# Shaping a minibinder against Mucin-6

The target is human Mucin-6 (MUC6): GHCSLEGGSFVTTFDARPYRFHGTCTYILLQSPQLPEDGALMAVYDKSGVSHSETSLVAVVYLSRQDKIVISQDEVVTNNGEAKWLPYKTRNITVFRQTSTHLQMATSFGLELVVQLRPIFQAYVTVGPQFRGQTRGLCGNFNGDTTDDFTTSMGIAEGTASLFVDSWRAGNCPAALERETDPCS

The starting minibinder is: DTLRKLARVLYWLAVVLMWEAERAFEAGNFEEAFRLAEEAGELIEYAIKRAEEAIKEGDTDPETEELLKEAEKLAKEVERFIAKVAEEL

Predicted structure:
Amino acid sequence: GHCSLEGGSFVTTFDARPYRFHGTCTYILLQSPQLPEDGALMAVYDKSGVSHSETSLVAVVYLSRQDKIVISQDEVVTNNGEAKWLPYKTRNITVFRQTSTHLQMATSFGLELVVQLRPIFQAYVTVGPQFRGQTRGLCGNFNGDTTDDFTTSMGIAEGTASLFVDSWRAGNCPAALERETDPCS
Amino acid sequence: DTLRKLARVLYWLAVVLMWEAERAFEAGNFEEAFRLAEEAGELIEYAIKRAEEAIKEGDTDPETEELLKEAEKLAKEVERFIAKVAEEL
Repeated sequence: GHCSLEGGSFVTTFDARPYRFHGTCTYILLQSPQLPEDGALMAVYDKSGVSHSETSLVAVVYLSRQDKIVISQDEVVTNNGEAKWLPYKTRNITVFRQTSTHLQMATSFGLELVVQLRPIFQAYVTVGPQFRGQTRGLCGNFNGDTTDDFTTSMGIAEGTASLFVDSWRAGNCPAALERETDPCS
Repeated sequence: DTLRKLARVLYWLAVVLMWEAERAFEAGNFEEAFRLAEEAGELIEYAIKRAEEAIKEGDTDPETEELLKEAEKLAKEVERFIAKVAEEL
């Protein structure tokens, strides 16, 4: 299964459902019982400059009881709050520079993350077949059915991306400011 | 600049850990909530130190002062949450 975070907050789910949103928060991309130690993958979005309503990916976070890995657009890589020199390896996770423009986080539990640093900070999430039907978050539920990919954190299938995305916020974030798209206001 | 960017990463992580701690508390997992909140508190203290070091070394970006203010606010929230969880242990 493949989930992508591209450009100006474009997302394509594991079931190939594309959507776009505007927000400056941390969002849950992927939760699953297949991730060890209560693991979750999260994405941080912030303003992207040209329009005050434009937002973009600025960091990806992998969170578990053992490892708390952050990879930022500025190439800061930390685990448990400490900056790390690449290549960096734990028992189950390896983070390394794949190319001059890409970093990769490879794991033993079927999650792979590739981060494009330049020209635009983008992320590509790959999960093995054991995750089928067992994911939740912004990357969808991986059940082969796009009609319920917008399932909220409360388990409600929505027809629009905005309600779905807002339900997956992880933290106290000013959502209302980031929904304004009218340049005349 | 490098210190501000590290401080921001530490702050983002602390926010996430507090969100997880609140979920654990709501689920009745009070030991896990306590552990996560303590980790968040340590990270936010590191974020504050790195932001203060950035200012001391000449970082004049207003985002650095804003980050320090938000980190201090979160540190107080973490302290209150830890006290609340401790009553359940």

All structures and binding outcomes here come from prediction, and none has been measured.

## Helix 1 and the target's strands

Round 1 edits the binder's Val9 to Leu and Arg50 to Leu. Val9, on helix 1, rests against target Val70, Val76 and Thr78, while Arg50, on helix 2, makes no consistent target contact. Predicted affinity decreases, so the starting design remains the current lead. Leu9 keeps target Val70 but trades the other partners for Ser72. The longer side chain may fit this patch poorly, though the two edits are not separated.

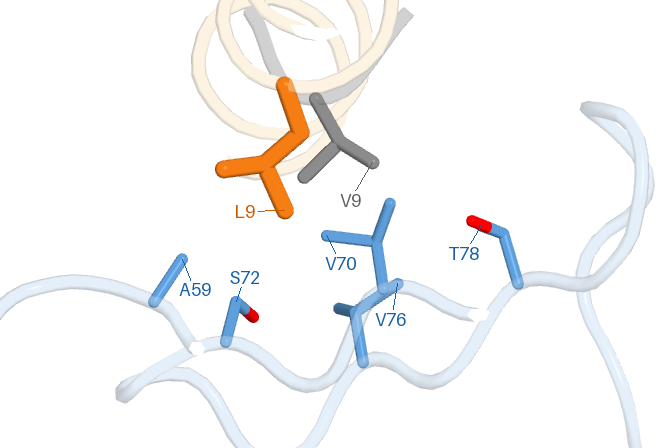
Binder Val9 to Leu, with the old side chain gray, the new one orange, and target Ala59, Val70, Ser72, Val76 and Thr78 blue. In every panel, a dashed line is a polar contact in that particular model; the text follows the consensus of the predictions, so the two can differ.

Round 2 changes Trp12 to Val and Trp19 to Ile on binder helix 1. Trp12 covers target Val44, Val58 and Ala59, and Trp19 lies against target Ile28 and Ala170. The modelled interaction gets much weaker, and both edits are dropped. The binder can no longer be placed with confidence. Small aliphatic side chains probably cannot replace the broad indole rings, although either loss could dominate.

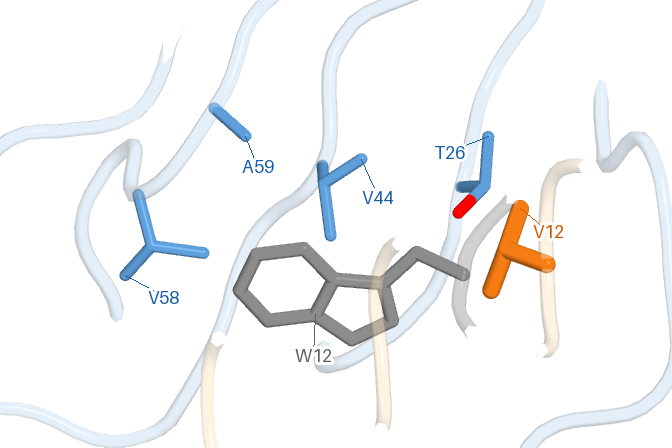
Binder Trp12 to Val, beside target Thr26, Val44, Val58 and Ala59.

## Helix 2 and the surface near target Gly81

Round 3 pairs Tyr46 to Phe with Arg50 to Leu on binder helix 2, where neither residue reliably touches the target. Predicted affinity increases, and this design becomes the current lead. The new residues also stay off the target, so contacts do not explain the gain. An effect on the binder's own packing is possible.

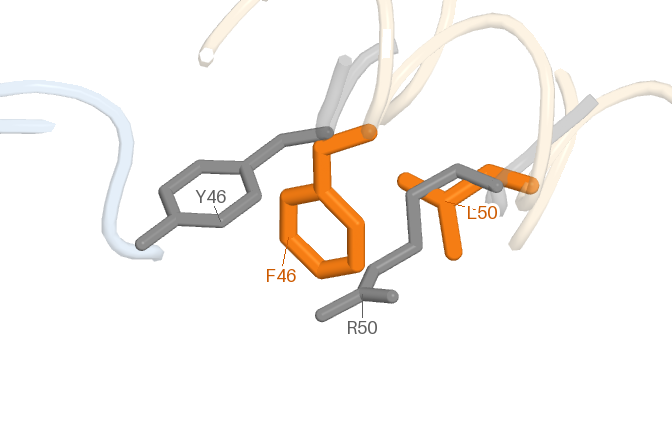
Binder Tyr46 to Phe and Arg50 to Leu, with no target residue close enough to show.

Round 4 tries Leu13 to Phe and Phe46 to Tyr. Binder Leu13, on helix 1, leans on target Lys68, while Phe46 has no regular partner. The pair is computed to be strongly unfavorable and is discarded. Phe13 touches target Lys68, Asn80 and Gly81, so wider contact need not mean a better fit. Its rigid ring may be too bulky here.

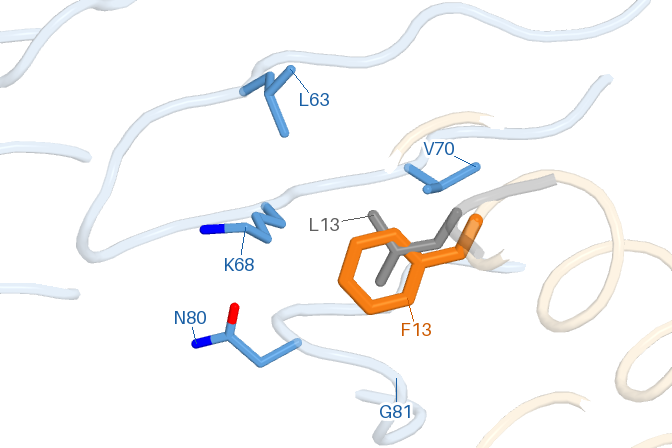
Binder Leu13 to Phe, among target Leu63, Lys68, Val70, Asn80 and Gly81.

Round 5 combines Phe46 to Tyr with Leu50 to Phe, at binder positions that lack lasting target contacts. Predicted affinity decreases sharply, and the current lead stands. Neither replacement engages the target, leaving the cause unclear. A ring at position 50 might disturb how the helices fit together.

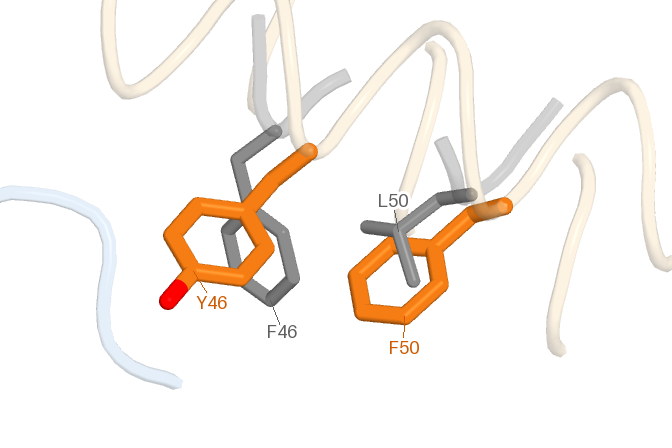
Binder Phe46 to Tyr and Leu50 to Phe, with no target residue in range.

Round 6 makes the edits Phe46 to Tyr and Glu77 to Gln. Binder Phe46 is off the interface, and Glu77, on helix 3, grazes target Asn172. The modelled interaction gets slightly stronger, and both edits enter the current lead. Tyr46 brushes target Gly81, while Gln77 has no consistent contact, which does little to explain the gain. Since tyrosine is tolerated here, Phe13 and Phe50 are the likelier causes of the losses in rounds 4 and 5.

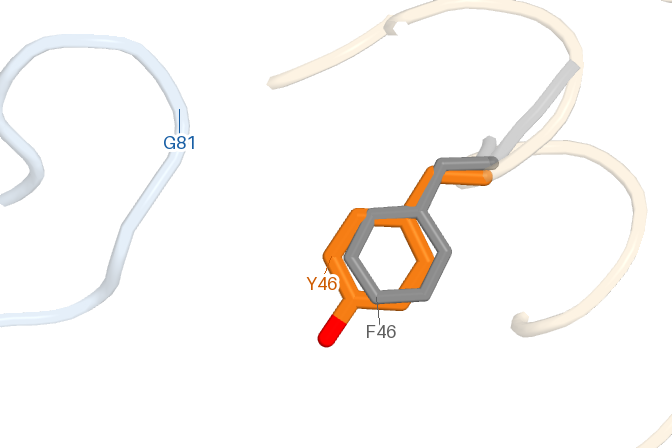
Binder Phe46 to Tyr, near target Gly81.

## Helices 1 and 3 around the interface edge

Round 7 changes binder Tyr11 to Trp, on helix 1, and Gln77 to Glu. Neither old residue holds a target contact. Predicted affinity is essentially unchanged, and the edits are not kept. Trp11 and Glu77 find no partners either, so the larger ring apparently adds no useful surface.

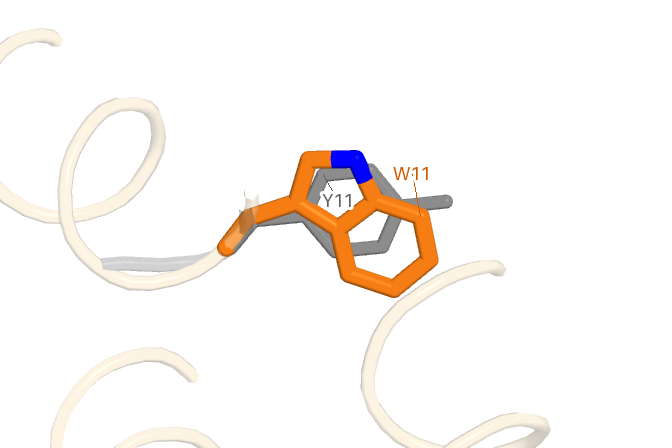
Binder Tyr11 to Trp, with no target residue near enough to draw.

Round 8 brings Trp19 to Phe together with Gln77 to Glu. Binder Trp19 lies across target Ile28 and the loop residues Ala170 and Gly171, while Gln77 is unengaged. The combination is computed to be slightly unfavorable and is set aside. Phe19 retains target Ile28 and Ala170 but loses Gly171, and Glu77 makes no lasting contact. The smaller ring seems to do most of tryptophan's job.

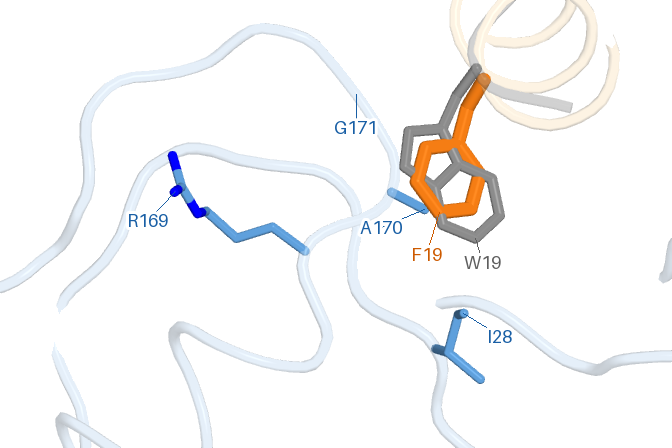
Binder Trp19 to Phe, against target Ile28, Arg169, Ala170 and Gly171.

Round 9 edits Glu70 to Arg and Gln77 to Glu, both on binder helix 3 and without regular target partners. The modelled interaction stays about as strong, so the current lead is retained. Arg70 skims target Asp46 and Pro174, Glu77 grazes target Asn172, and binder Arg8 gains a salt bridge to target Asp74. Such charge pairs may add little because water competes for both partners.

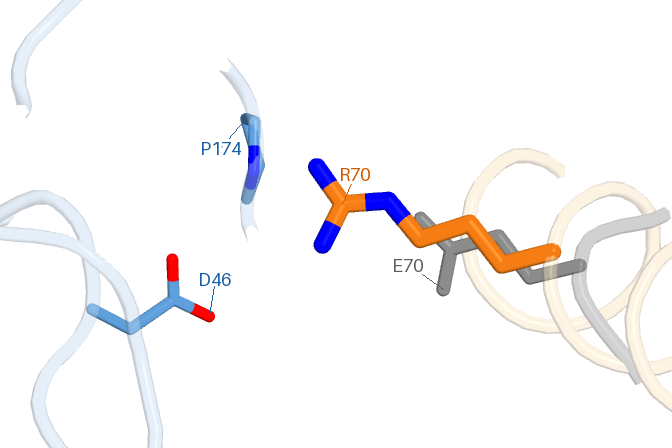
Binder Glu70 to Arg, near target Asp46 and Pro174.

Round 10 tests Arg23 to Lys with Gln77 to Glu. Binder Arg23, on helix 1, only just reaches target Gln31, and Gln77 has no persistent contact. Predicted affinity holds level, and neither edit is adopted. Lys23 makes the same faint contact and Glu77 stays free, suggesting that either positive residue serves at position 23.

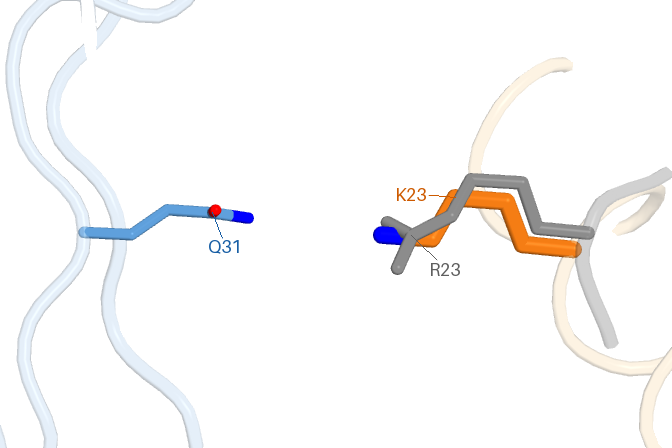
Binder Arg23 to Lys, beside target Gln31.

## Along the binding face of helix 1

Round 11 changes binder Leu13 to Gln and Leu17 to Glu. Both leucines lie against target Lys68, and Leu17 also meets target Leu63. The pair is computed to be roughly neutral and is not carried forward. Gln13 hydrogen bonds to the backbone of target Gly81, while Glu17 rests on Lys68 and forms a salt bridge with it, as binder Glu20 now does too. However, binder Val16, Trp19 and Glu39 lose their packing against target Thr26, Gly171 and Lys68, respectively. The polar gains plausibly just offset these losses.

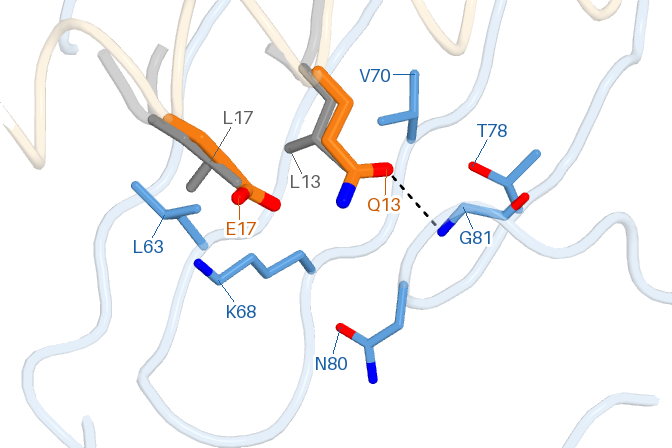
Binder Leu13 to Gln and Leu17 to Glu, with target residues including Leu63, Lys68 and Gly81.

Round 12 joins Arg8 to Gln, on binder helix 1, with Gln77 to Glu. Neither old residue steadily touches the target in the current lead. Predicted affinity increases slightly, and both edits are kept. Gln8 has no firm partner and Glu77 lightly meets target Asn172, so contacts offer little explanation. Glu77 accompanies no gain in rounds 7 to 10, which tentatively points to Gln8.

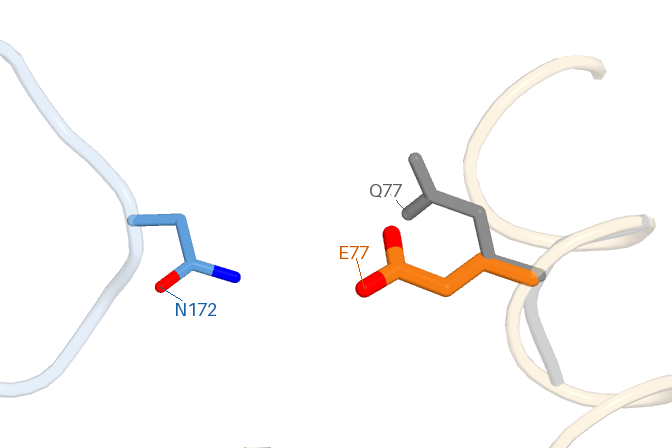
Binder Gln77 to Glu, near target Asn172.

Round 13 tries Gln8 to Arg and Ala24 to Tyr, at binder helix 1 positions with no stable target contact. The modelled interaction is about unchanged, and the current lead stays. Arg8 finds no partner, but Tyr24 hydrogen bonds to target Asp38. Binder Trp19 adds contact with target Met42 and a hydrogen bond to the backbone of target Arg169, while binder Glu20 leaves target Leu63. Gains and losses may cancel.

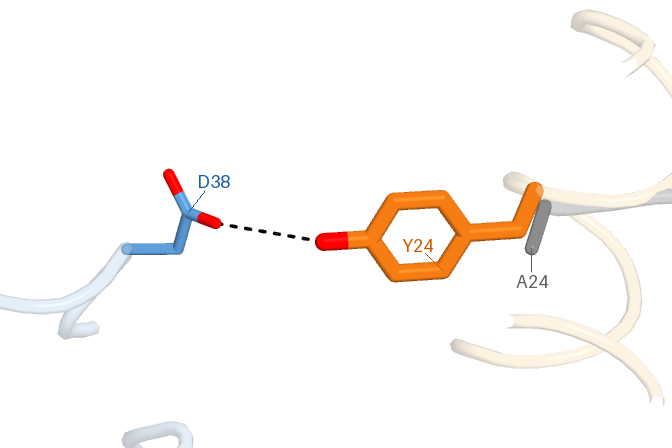
Binder Ala24 to Tyr, beside target Asp38.

Round 14 combines Gln8 to Arg with Val16 to Met. Binder Gln8 is unengaged, whereas Val16 nestles among target Thr26, Met42 and Leu63. Predicted affinity decreases greatly, and the edits are rejected. Met16 keeps those partners and adds target Val61, Arg8 forms a salt bridge with target Asp74, and binder Glu20 again loses Leu63. Round 13 tolerates both Arg8 and that loss, so the likelier problem is methionine crowding a site suited to valine.

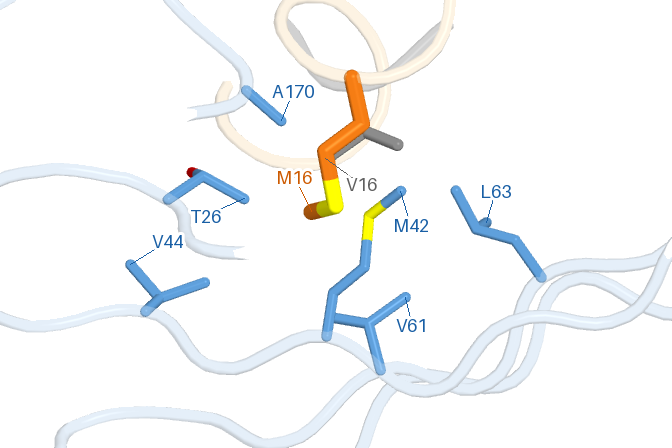
Binder Val16 to Met, with target residues including Thr26, Met42, Val61 and Leu63.

## The interface as a whole

The best design overall comes from round 12: DTLRKLAQVLYWLAVVLMWEAERAFEAGNFEEAFRLAEEAGELIEYAIKLAEEAIKEGDTDPETEELLKEAEKLAKEVERFIAKVAEEL

It differs from the start only by Arg8 to Gln and Arg50 to Leu, since positions 46 and 77 return to their original residues. Its interface is modelled confidently and its predicted affinity is far higher, although neither new side chain consistently touches the target.

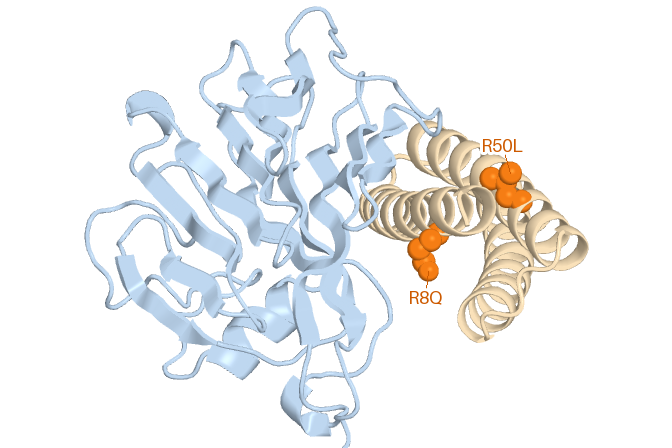
The final complex, with the target pale blue, the binder pale orange, and binder Gln8 and Leu50 as orange spheres.

The predictions favor a largely hydrophobic face of helix 1 laid across the target's strands. Compact valines suit binder position 9, against target Val70, Val76 and Thr78, and position 16, against target Thr26, Met42 and Leu63. Broad aromatic rings suit position 12, over target Val44, Val58 and Ala59, and position 19, beside target Ala170 and Gly171, where tryptophan appears slightly preferable to phenylalanine. Around target Lys68, which pairs with binder Glu39, leucines at 13 and 17 and a glutamine and glutamate pair fare about equally. Away from direct contact, the predictions favor Gln8 and Leu50 together over the original arginines.

The computed results argue against shrinking both tryptophans at once and, on the evidence of paired edits, against Leu9, Phe13, Met16 or Phe50 in the binder. Extra hydrogen bonds and salt bridges bring no clear predicted benefit here, so preserving the close fit of helix 1 comes first.